Engineer: The target is the Sublancin immunity protein SunI-like PH domain-containing protein from Bacillaceae.
Target sequence: MFEVRVKHTGRTIKIRWQFFKVDIPAEDILDIYQDETYGGGPADAVRIGFPSATTDRIVMKTTKETYILFTTSPATILATLRK
Starting binder sequence: GRKLTKEERKRRQLTEDMLLVFKNTKKGAKKEGHKEAVEKLDKMIEYAEKMRGTDDKKKQKRYMKKILKFHAELHKLAQ

Co-folded model of the target and the binder:
Amino acid sequence: MFEVRVKHTGRTIKIRWQFFKVDIPAEDILDIYQDETYGGGPADAVRIGFPSATTDRIVMKTTKETYILFTTSPATILATLRK
Amino acid sequence: GRKLTKEERKRRQLTEDMLLVFKNTKKGAKKEGHKEAVEKLDKMIEYAEKMRGTDDKKKQKRYMKKILKFHAELHKLAQ
Repeated sequence: MFEVRVKHTGRTIKIRWQFFKVDIPAEDILDIYQDETYGGGPADAVRIGFPSATTDRIVMKTTKETYILFTTSPATILATLRK
Repeated sequence: GRKLTKEERKRRQLTEDMLLVFKNTKKGAKKEGHKEAVEKLDKMIEYAEKMRGTDDKKKQKRYMKKILKFHAELHKLAQ
């Protein structure tokens, strides 16, 4: 439906959702994991995607920001982020 | 107050996540001058705040339907 879109192009991770867009250098990524605790994460984390009971949370820690992606396709997103 | 159940904490966290997402997306739409998108996001924020303000499951479902309606409209504007 209205899913977060992630592309790994060259050395750049491109994240798009609605009017939101961010480009992250792949070298800035420190950690990527699926969060099953629903503990919220940091309040200042940049949240992207539509949160719902059926979406999963992917946390991506970078040198500058922590991102939380909401997706119904976590395996696909993880595979793309980890290329 | 009373101790919240795991399900109540999860639902409240989802509502807070929605507010954070909608407000951040509004900031981006406003920066790029997308006035209609800002209007849809304002409605989505309004109903998410109403969801936060109630534990009534029937009202929460009604407010979620409104959020989803405006979200679909927002998606059409983003095409």
Every structure and every outcome discussed here is computed rather than measured, so all we say about binding is prediction. With respect to the target, would you kindly let me know whether the L74V variant is predicted to be an improvement on the starting design, our first running best?

Analyst: L74 sits on helix 3 of the binder, against the target's Q18 and F19. Yes, a predicted improvement, so V74 is carried forward. Yet V74 only grazes those two residues. The contacts don't explain the gain; perhaps the smaller side chain simply fits better there.

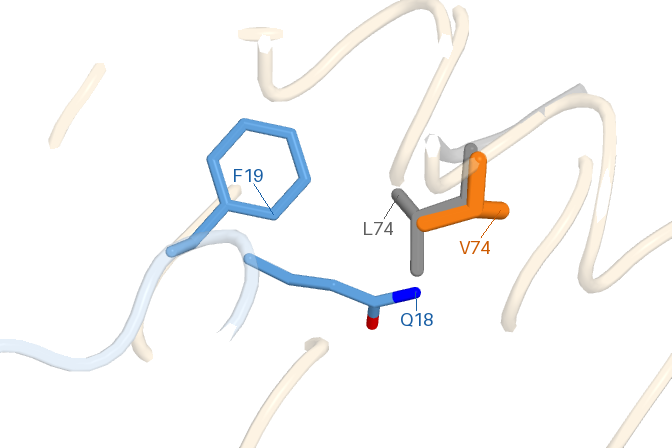
L74V on the binder, with the old side chain in gray, the new one in orange and the target's Q18 and F19 in blue. Dashes in these pictures mark polar contacts in a single prediction; a bond that most other predictions lack is treated as absent in the text.

Engineer: I wonder if you could help me understand the effect of A78Q on how well the binder recognises the target.

Analyst: A78, near the end of helix 3, also rests on the target's Q18 and F19. Recognition is predicted to suffer against the running best, and the substitution is dropped. Q78 keeps both contacts, and its side chain adds a hydrogen bond to the backbone of Q18, while the binder's T25 gains contact with F19. The contacts alone would not suggest a decline; a possible cost is placing a larger, polar side chain where a small one sat.

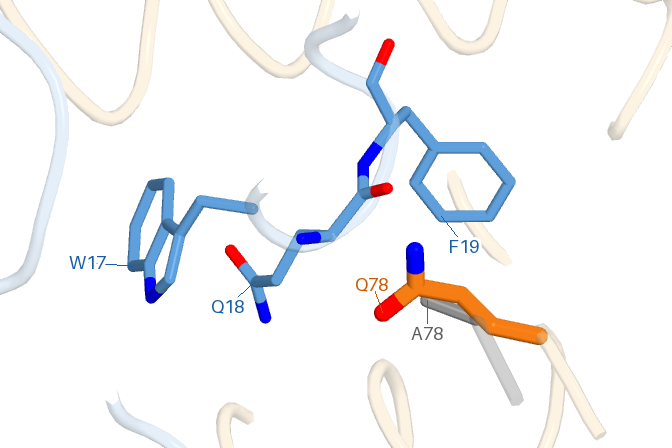
A78Q on the binder, with the target's W17, Q18 and F19.

Engineer: If you tried H71N in the binder, what outcome for binding would you anticipate?

Analyst: H71, on helix 3, touches the target's F2, W17 and F50 and hydrogen-bonds to Q18. I'd anticipate an improvement: the mutant is predicted to beat the running best and replaces it. N71 gives up F2 and W17 but keeps F50 and the Q18 hydrogen bond. On helix 1, N24 now meets the target's F20, while T25 and E32 meet F19. My inference is that the smaller polar side chain keeps the key partner while its neighbours settle closer.

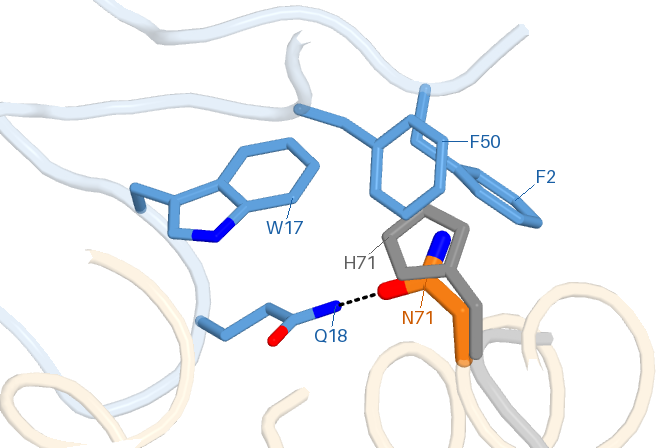
H71N on the binder, with the target's F2, W17, Q18 and F50.

Engineer: Is T25V harmful or helpful?

Analyst: T25 is on helix 1 and leans on the target's F19. Neither, apparently: the prediction is about level with the running best, which stays as it was. V25 touches W17 as well as F19, and the binder's V21 also reaches W17. Valine is close to threonine in size, which may be why so little changes.

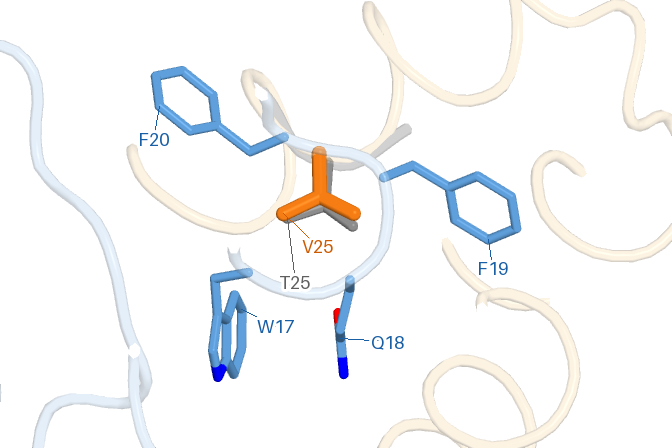
T25V on the binder, with the target's W17, Q18, F19 and F20.

Engineer: Weaker or stronger: the binder with L68M?

Analyst: L68, on helix 3, lies against the target's F50. Neither, by prediction, so the running best keeps its leucine. M68 makes only slight contact with F50. Both side chains are hydrophobic and similar in bulk, which probably explains the tie.

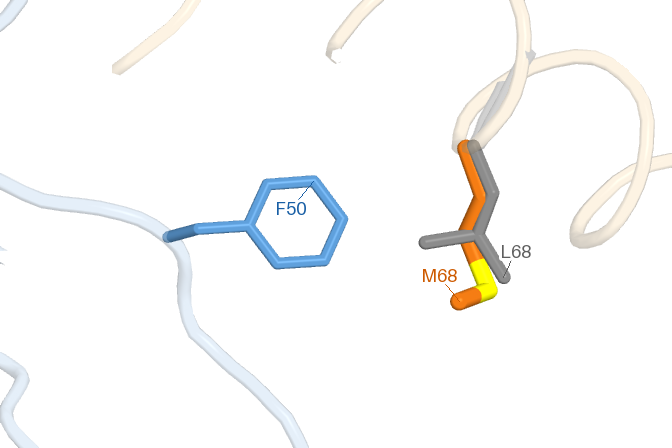
L68M on the binder, with the target's F50.

Engineer: Would you be able to tell me whether F70Y damages the interface between this binder and the target? I mean the binder's own F70.

Analyst: That residue is on helix 3 and has no steady contact with the target. No, binding likely holds, roughly equal to the running best, and the substitution is not adopted. Y70 has no steady contact either; the one gain is the binder's D17 resting on the target's R47. A residue away from the interface would be expected to matter little.

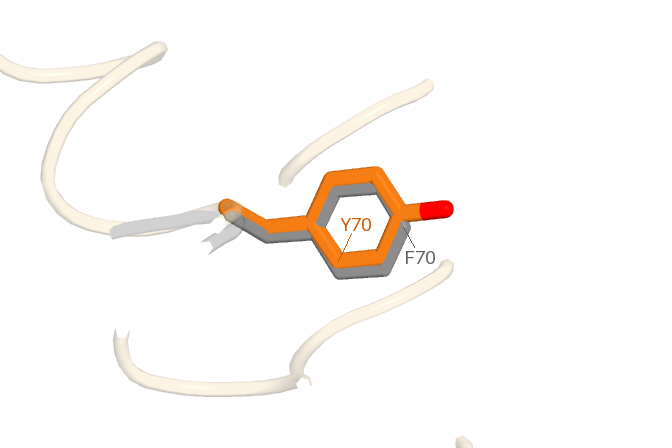
F70Y on the binder, with no target residue close enough to be drawn.

Engineer: With respect to the target, is the V21T variant predicted to be an improvement on the running best?

Analyst: V21, in the middle of helix 1, sits against the target's R47, I48 and F70. No, roughly equal by prediction, and V21 stays. T21 touches W17, R47 and G49, and its side chain hydrogen-bonds to the backbone of G49. Nearby, F22 and T25 reach W17 and N24 hydrogen-bonds to the backbone of R47, but T25 loses F19. The new polar contacts may just offset what is lost.

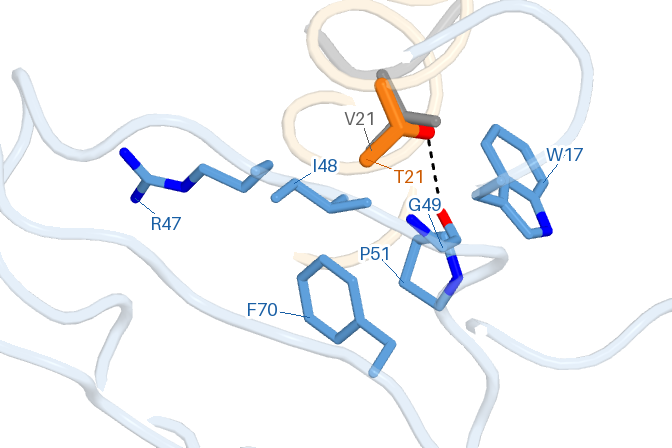
V21T on the binder, with the target's W17, R47, I48, G49, P51 and F70.

Engineer: How about K10Y + V21I + M64F: what is their combined effect on how well the binder recognises the target?

Analyst: K10, on helix 1, touches the target's Y38; V21 has the contacts just described; M64, on helix 3, only brushes F50. Recognition is predicted to suffer, and the running best stands. Y10 leaves Y38 for A53 and hydrogen-bonds to the backbone of S52 and A53. I21 meets R47, G49, P51 and F70, F64 now presses on F50, and D17 gains R47. More contact and a worse prediction: the contacts don't explain it, and the three substitutions can't be separated.

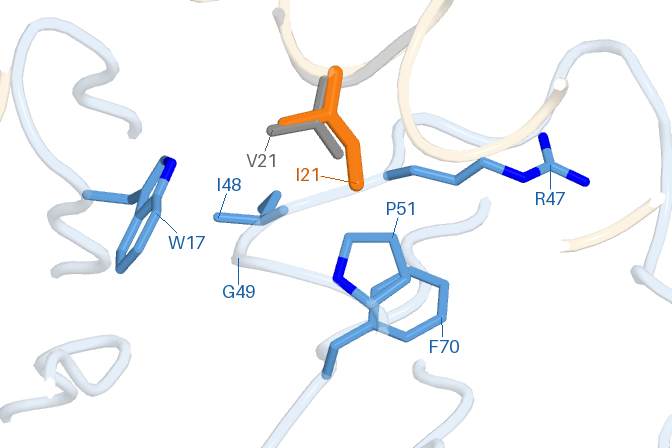
V21I on the binder, with the target's W17, R47, I48, G49, P51 and F70.

Engineer: If you tried L77V, what outcome would you anticipate?

Analyst: L77 is near the end of helix 3, against the target's F19. A decline, by prediction, so L77 stays in the running best. V77 hardly reaches F19, and contacts fade elsewhere: N24 with F20, E32 with F19, V74 with Q18. The shorter side chain probably fills less of the space beside F19.

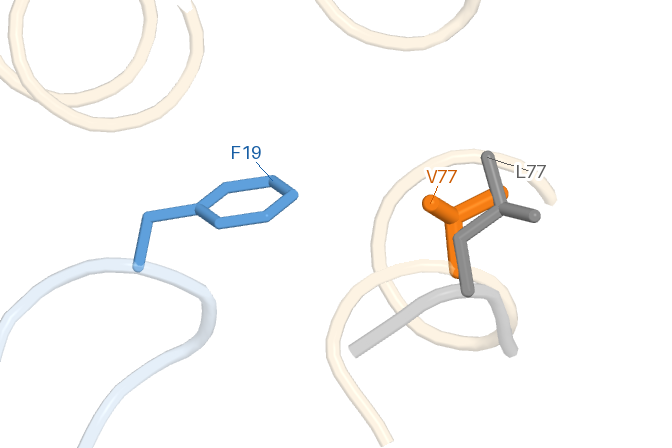
L77V on the binder, with the target's F19.

Engineer: Is L20M + I67V + L77E harmful or helpful?

Analyst: L20, on helix 1, lies on the target's R47; I67, on helix 3, on F50; L77 on F19. Neither, apparently: the mutant is predicted to be about equal to the running best, which is kept. M20 and V67 hold their contacts, while E77 mostly loses F19. E32 also loses F19 and V74 loses Q18, but M64 gains F50. So losing the F19 contact at position 77 need not be costly in every setting; one of the other substitutions may compensate.

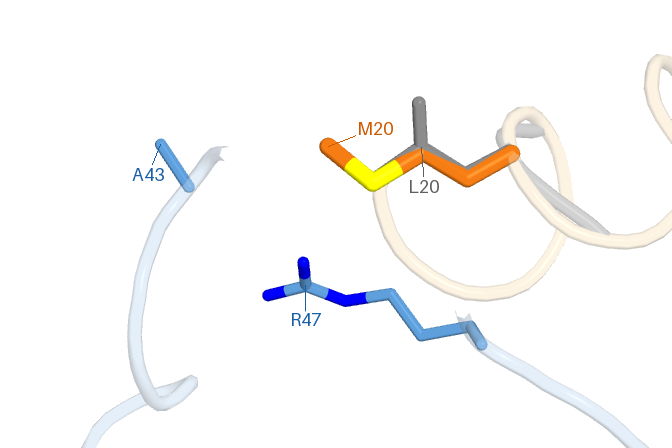
L20M on the binder, with the target's A43 and R47.

Engineer: Weaker or stronger: the binder with H75I?

Analyst: H75, on helix 3, touches the target's F2, W17 and Q18. Weaker, by prediction, and the running best keeps its histidine. I75 contacts M1 and F2 instead. A72 loses F2 and V74 loses Q18, though L14 gains A53 and V21 gains W17. Giving up W17 and Q18 is a plausible reason.

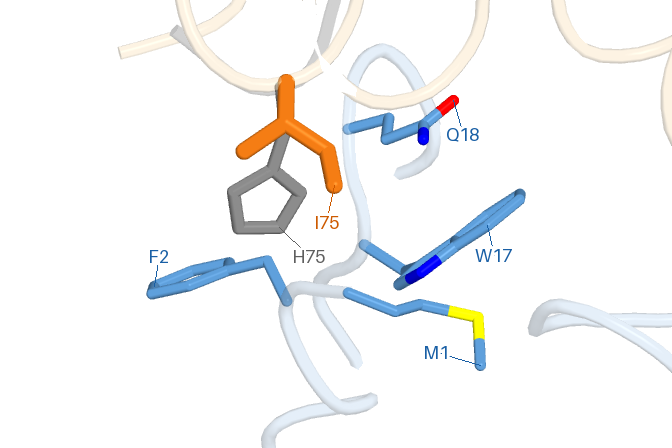
H75I on the binder, with the target's M1, F2, W17 and Q18.

Engineer: Does A29W damage the interface?

Analyst: A29, on helix 1, rests on the target's F19. Yes, binding likely suffers, and heavily: the prediction is far worse than the running best, so A29 remains. W29 itself touches Q18, F19 and F20, and H75 gains a hydrogen bond to the backbone of M1. But N24 loses F20, and T25 and E32 lose F19. The likely reason is size, with the big ring system crowding out its neighbours.

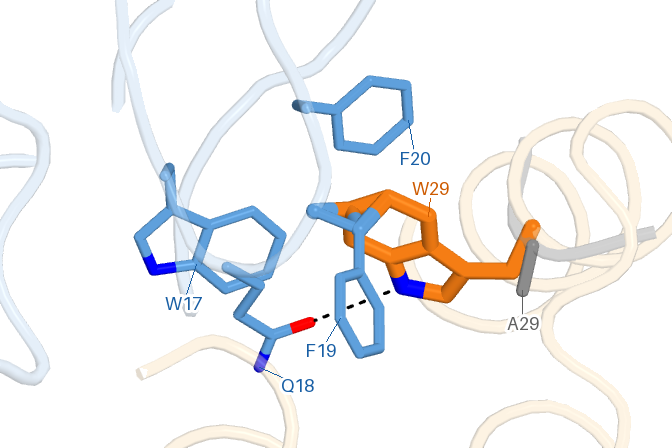
A29W on the binder, with the target's W17, Q18, F19 and F20.

Engineer: Is the V21Y + A29Q + H75I variant predicted to be an improvement on the running best?

Analyst: The old residues are familiar: V21 on the target's R47, I48 and F70, A29 on F19, and H75 on F2, W17 and Q18. No, a large step backward by prediction, and nothing is carried forward. The model can't place this mutant on the target with any confidence, so there are no new contacts to read. H75I alone was already predicted to be worse; the bulk added at 21 and 29 may add to the harm, but neither was tested singly.

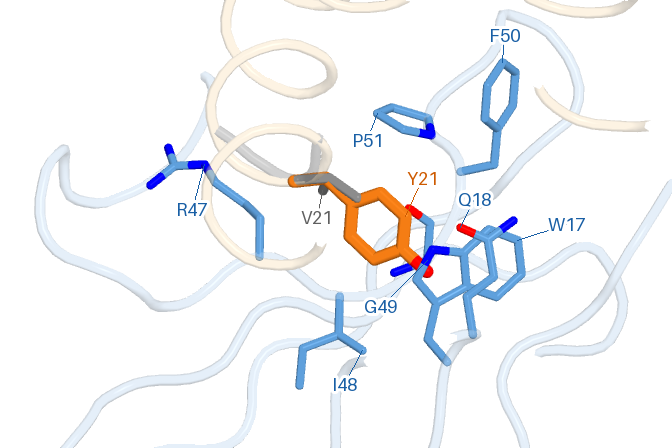
V21Y on the binder, with the target's W17, Q18, R47, I48, G49, F50 and P51.

Engineer: What does D17F + M18Y + L20D do to recognition?

Analyst: All three are on helix 1. D17 forms a salt bridge with the target's R47 and touches P51 and F70; M18 touches P51; L20 lies on R47. Recognition is predicted to suffer, leaving the running best unchanged. F17 contacts G40, R47, P51 and F70, Y18 contacts F50 and P51, and D20 takes over a salt bridge with R47. N24 gains a hydrogen bond to the backbone of R47 and M64 gains F50, while Q13 loses G40. Moving the negative charge from 17 to 20 apparently doesn't make up for the rest, though no single substitution can be blamed.

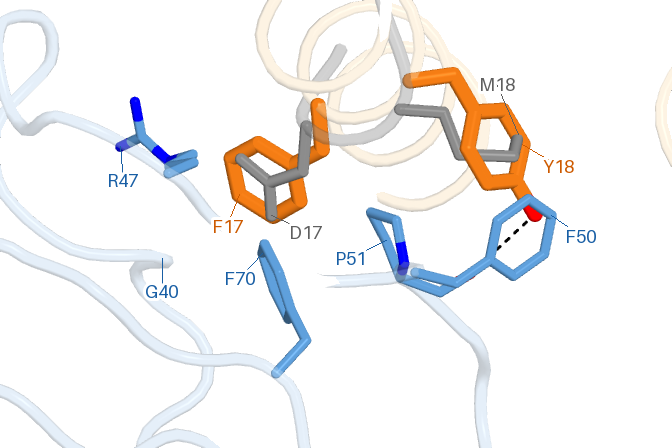
D17F and M18Y on the binder, with the target's G40, R47, F50, P51 and F70.

Engineer: If you tried K10A, what would you anticipate for binding?

Analyst: K10 touches the target's Y38. Essentially no change is predicted, and the running best keeps its lysine. A10 has no steady contact at all, which suggests that the one with Y38 contributes little.

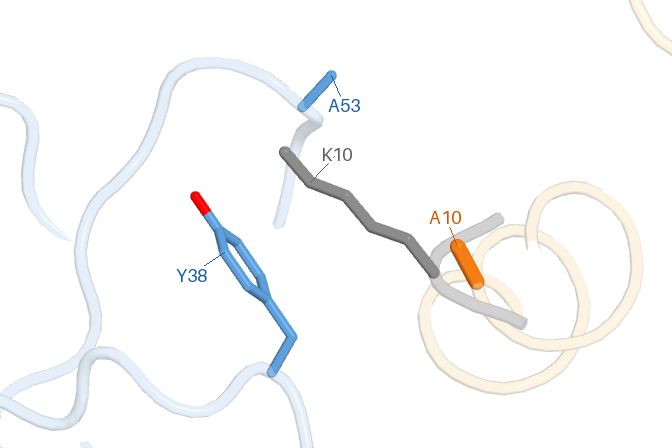
K10A on the binder, with the target's Y38 and A53.

Engineer: Is E16F + L20S + T25V harmful or helpful?

Analyst: E16, on helix 1, has no steady target contact; L20 lies on R47 and T25 on F19. Helpful, apparently: the mutant is predicted to be better and becomes the running best. F16 now touches A43 and R47, S20 stays on R47, and V25 meets W17 and F19. D17 adds contact with R47, and V21 with W17 and G49, while L14 loses S52. T25V alone made no difference, so the gain probably comes from E16F, L20S or the combination. The new aromatic contact at 16 is a plausible contributor.

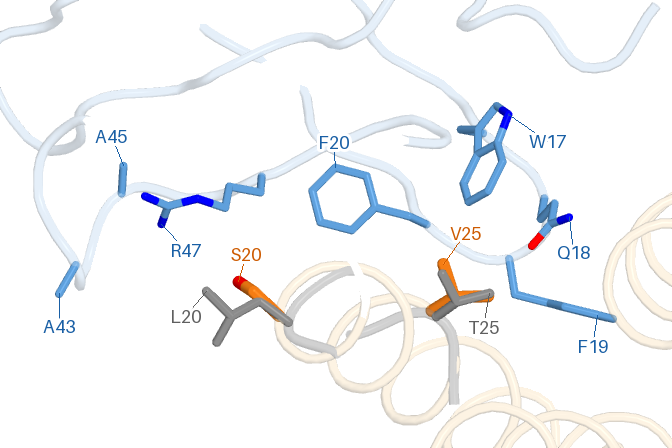
T25V and L20S on the binder, with the target's W17, Q18, F19, F20, A43, A45 and R47.

Engineer: Weaker or stronger: the binder with F22K + A37V + V74E?

Analyst: F22, on helix 1, sits against the target's F50; A37, on helix 2, against F19; V74 against Q18 and F19. Far weaker, by prediction, so all three are rejected. K22 hydrogen-bonds to Q18, V37 stays on F19, and E74 has only a faint contact with Q18. L14 gains S52 and V25 gains Q18, but E32 loses F19, and I67 and L68 both lose F50. Putting a charge where an aromatic ring met F50 is a likely factor, though the three aren't separated.

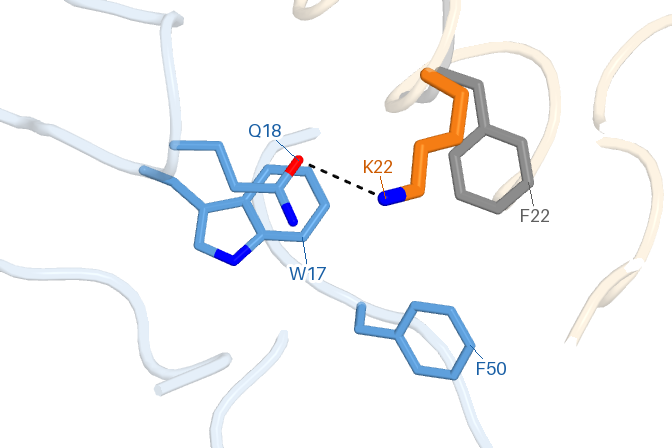
F22K on the binder, with the target's W17, Q18 and F50.

Engineer: Which design is the overall best, then?

Analyst: The one carrying L74V, H71N, E16F, L20S and T25V. It is predicted to be far better than the starting design, with a confidently modelled interface.
Final binder sequence: GRKLTKEERKRRQLTFDMLSVFKNVKKGAKKEGHKEAVEKLDKMIEYAEKMRGTDDKKKQKRYMKKILKFNAEVHKLAQ

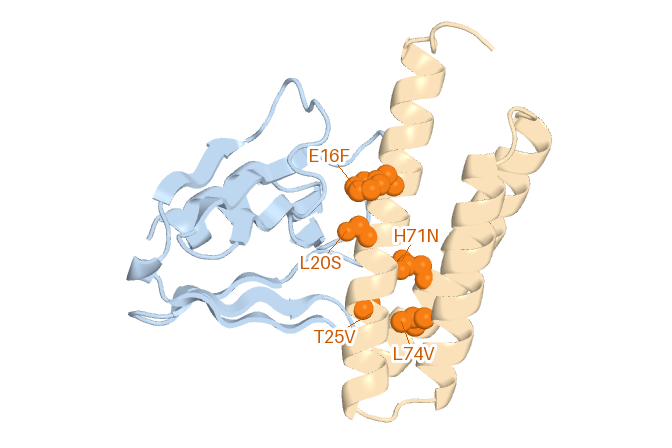
The whole final complex, with the target in pale blue, the binder in pale orange and the side chains that differ from the start as orange spheres.

Engineer: So what does this target want from a binder?

Analyst: The predictions favor a largely hydrophobic face on helices 1 and 3, with a few well-placed polar groups. Around the target's F19, they favor small or mid-sized side chains: alanine at 29 and 78, valine at 74, and valine or threonine at 25. Tryptophan at 29 is the clearest thing to avoid. Leucine at 77 is preferred to valine, although glutamate was tolerated there alongside other changes.

The target's F50 wants hydrophobic partners: F22, I67 and L68, with methionine also acceptable at 68. A charge at 22 looks risky, on combined evidence only. Near R47, keep the aspartate at 17 for its salt bridge, and a modest side chain at 21, where valine and threonine do equally well; the larger ones appeared only in combinations that fared worse. Phenylalanine at 16 and serine at 20 belong to the best design, but their separate worth is untested.

Next to Q18, asparagine at 71 is favored over histidine, while at 75 histidine is favored over isoleucine. Position 10 looks free to vary between lysine and alanine. Above all, count contacts with caution: several mutants here gained them and were still predicted to bind less well.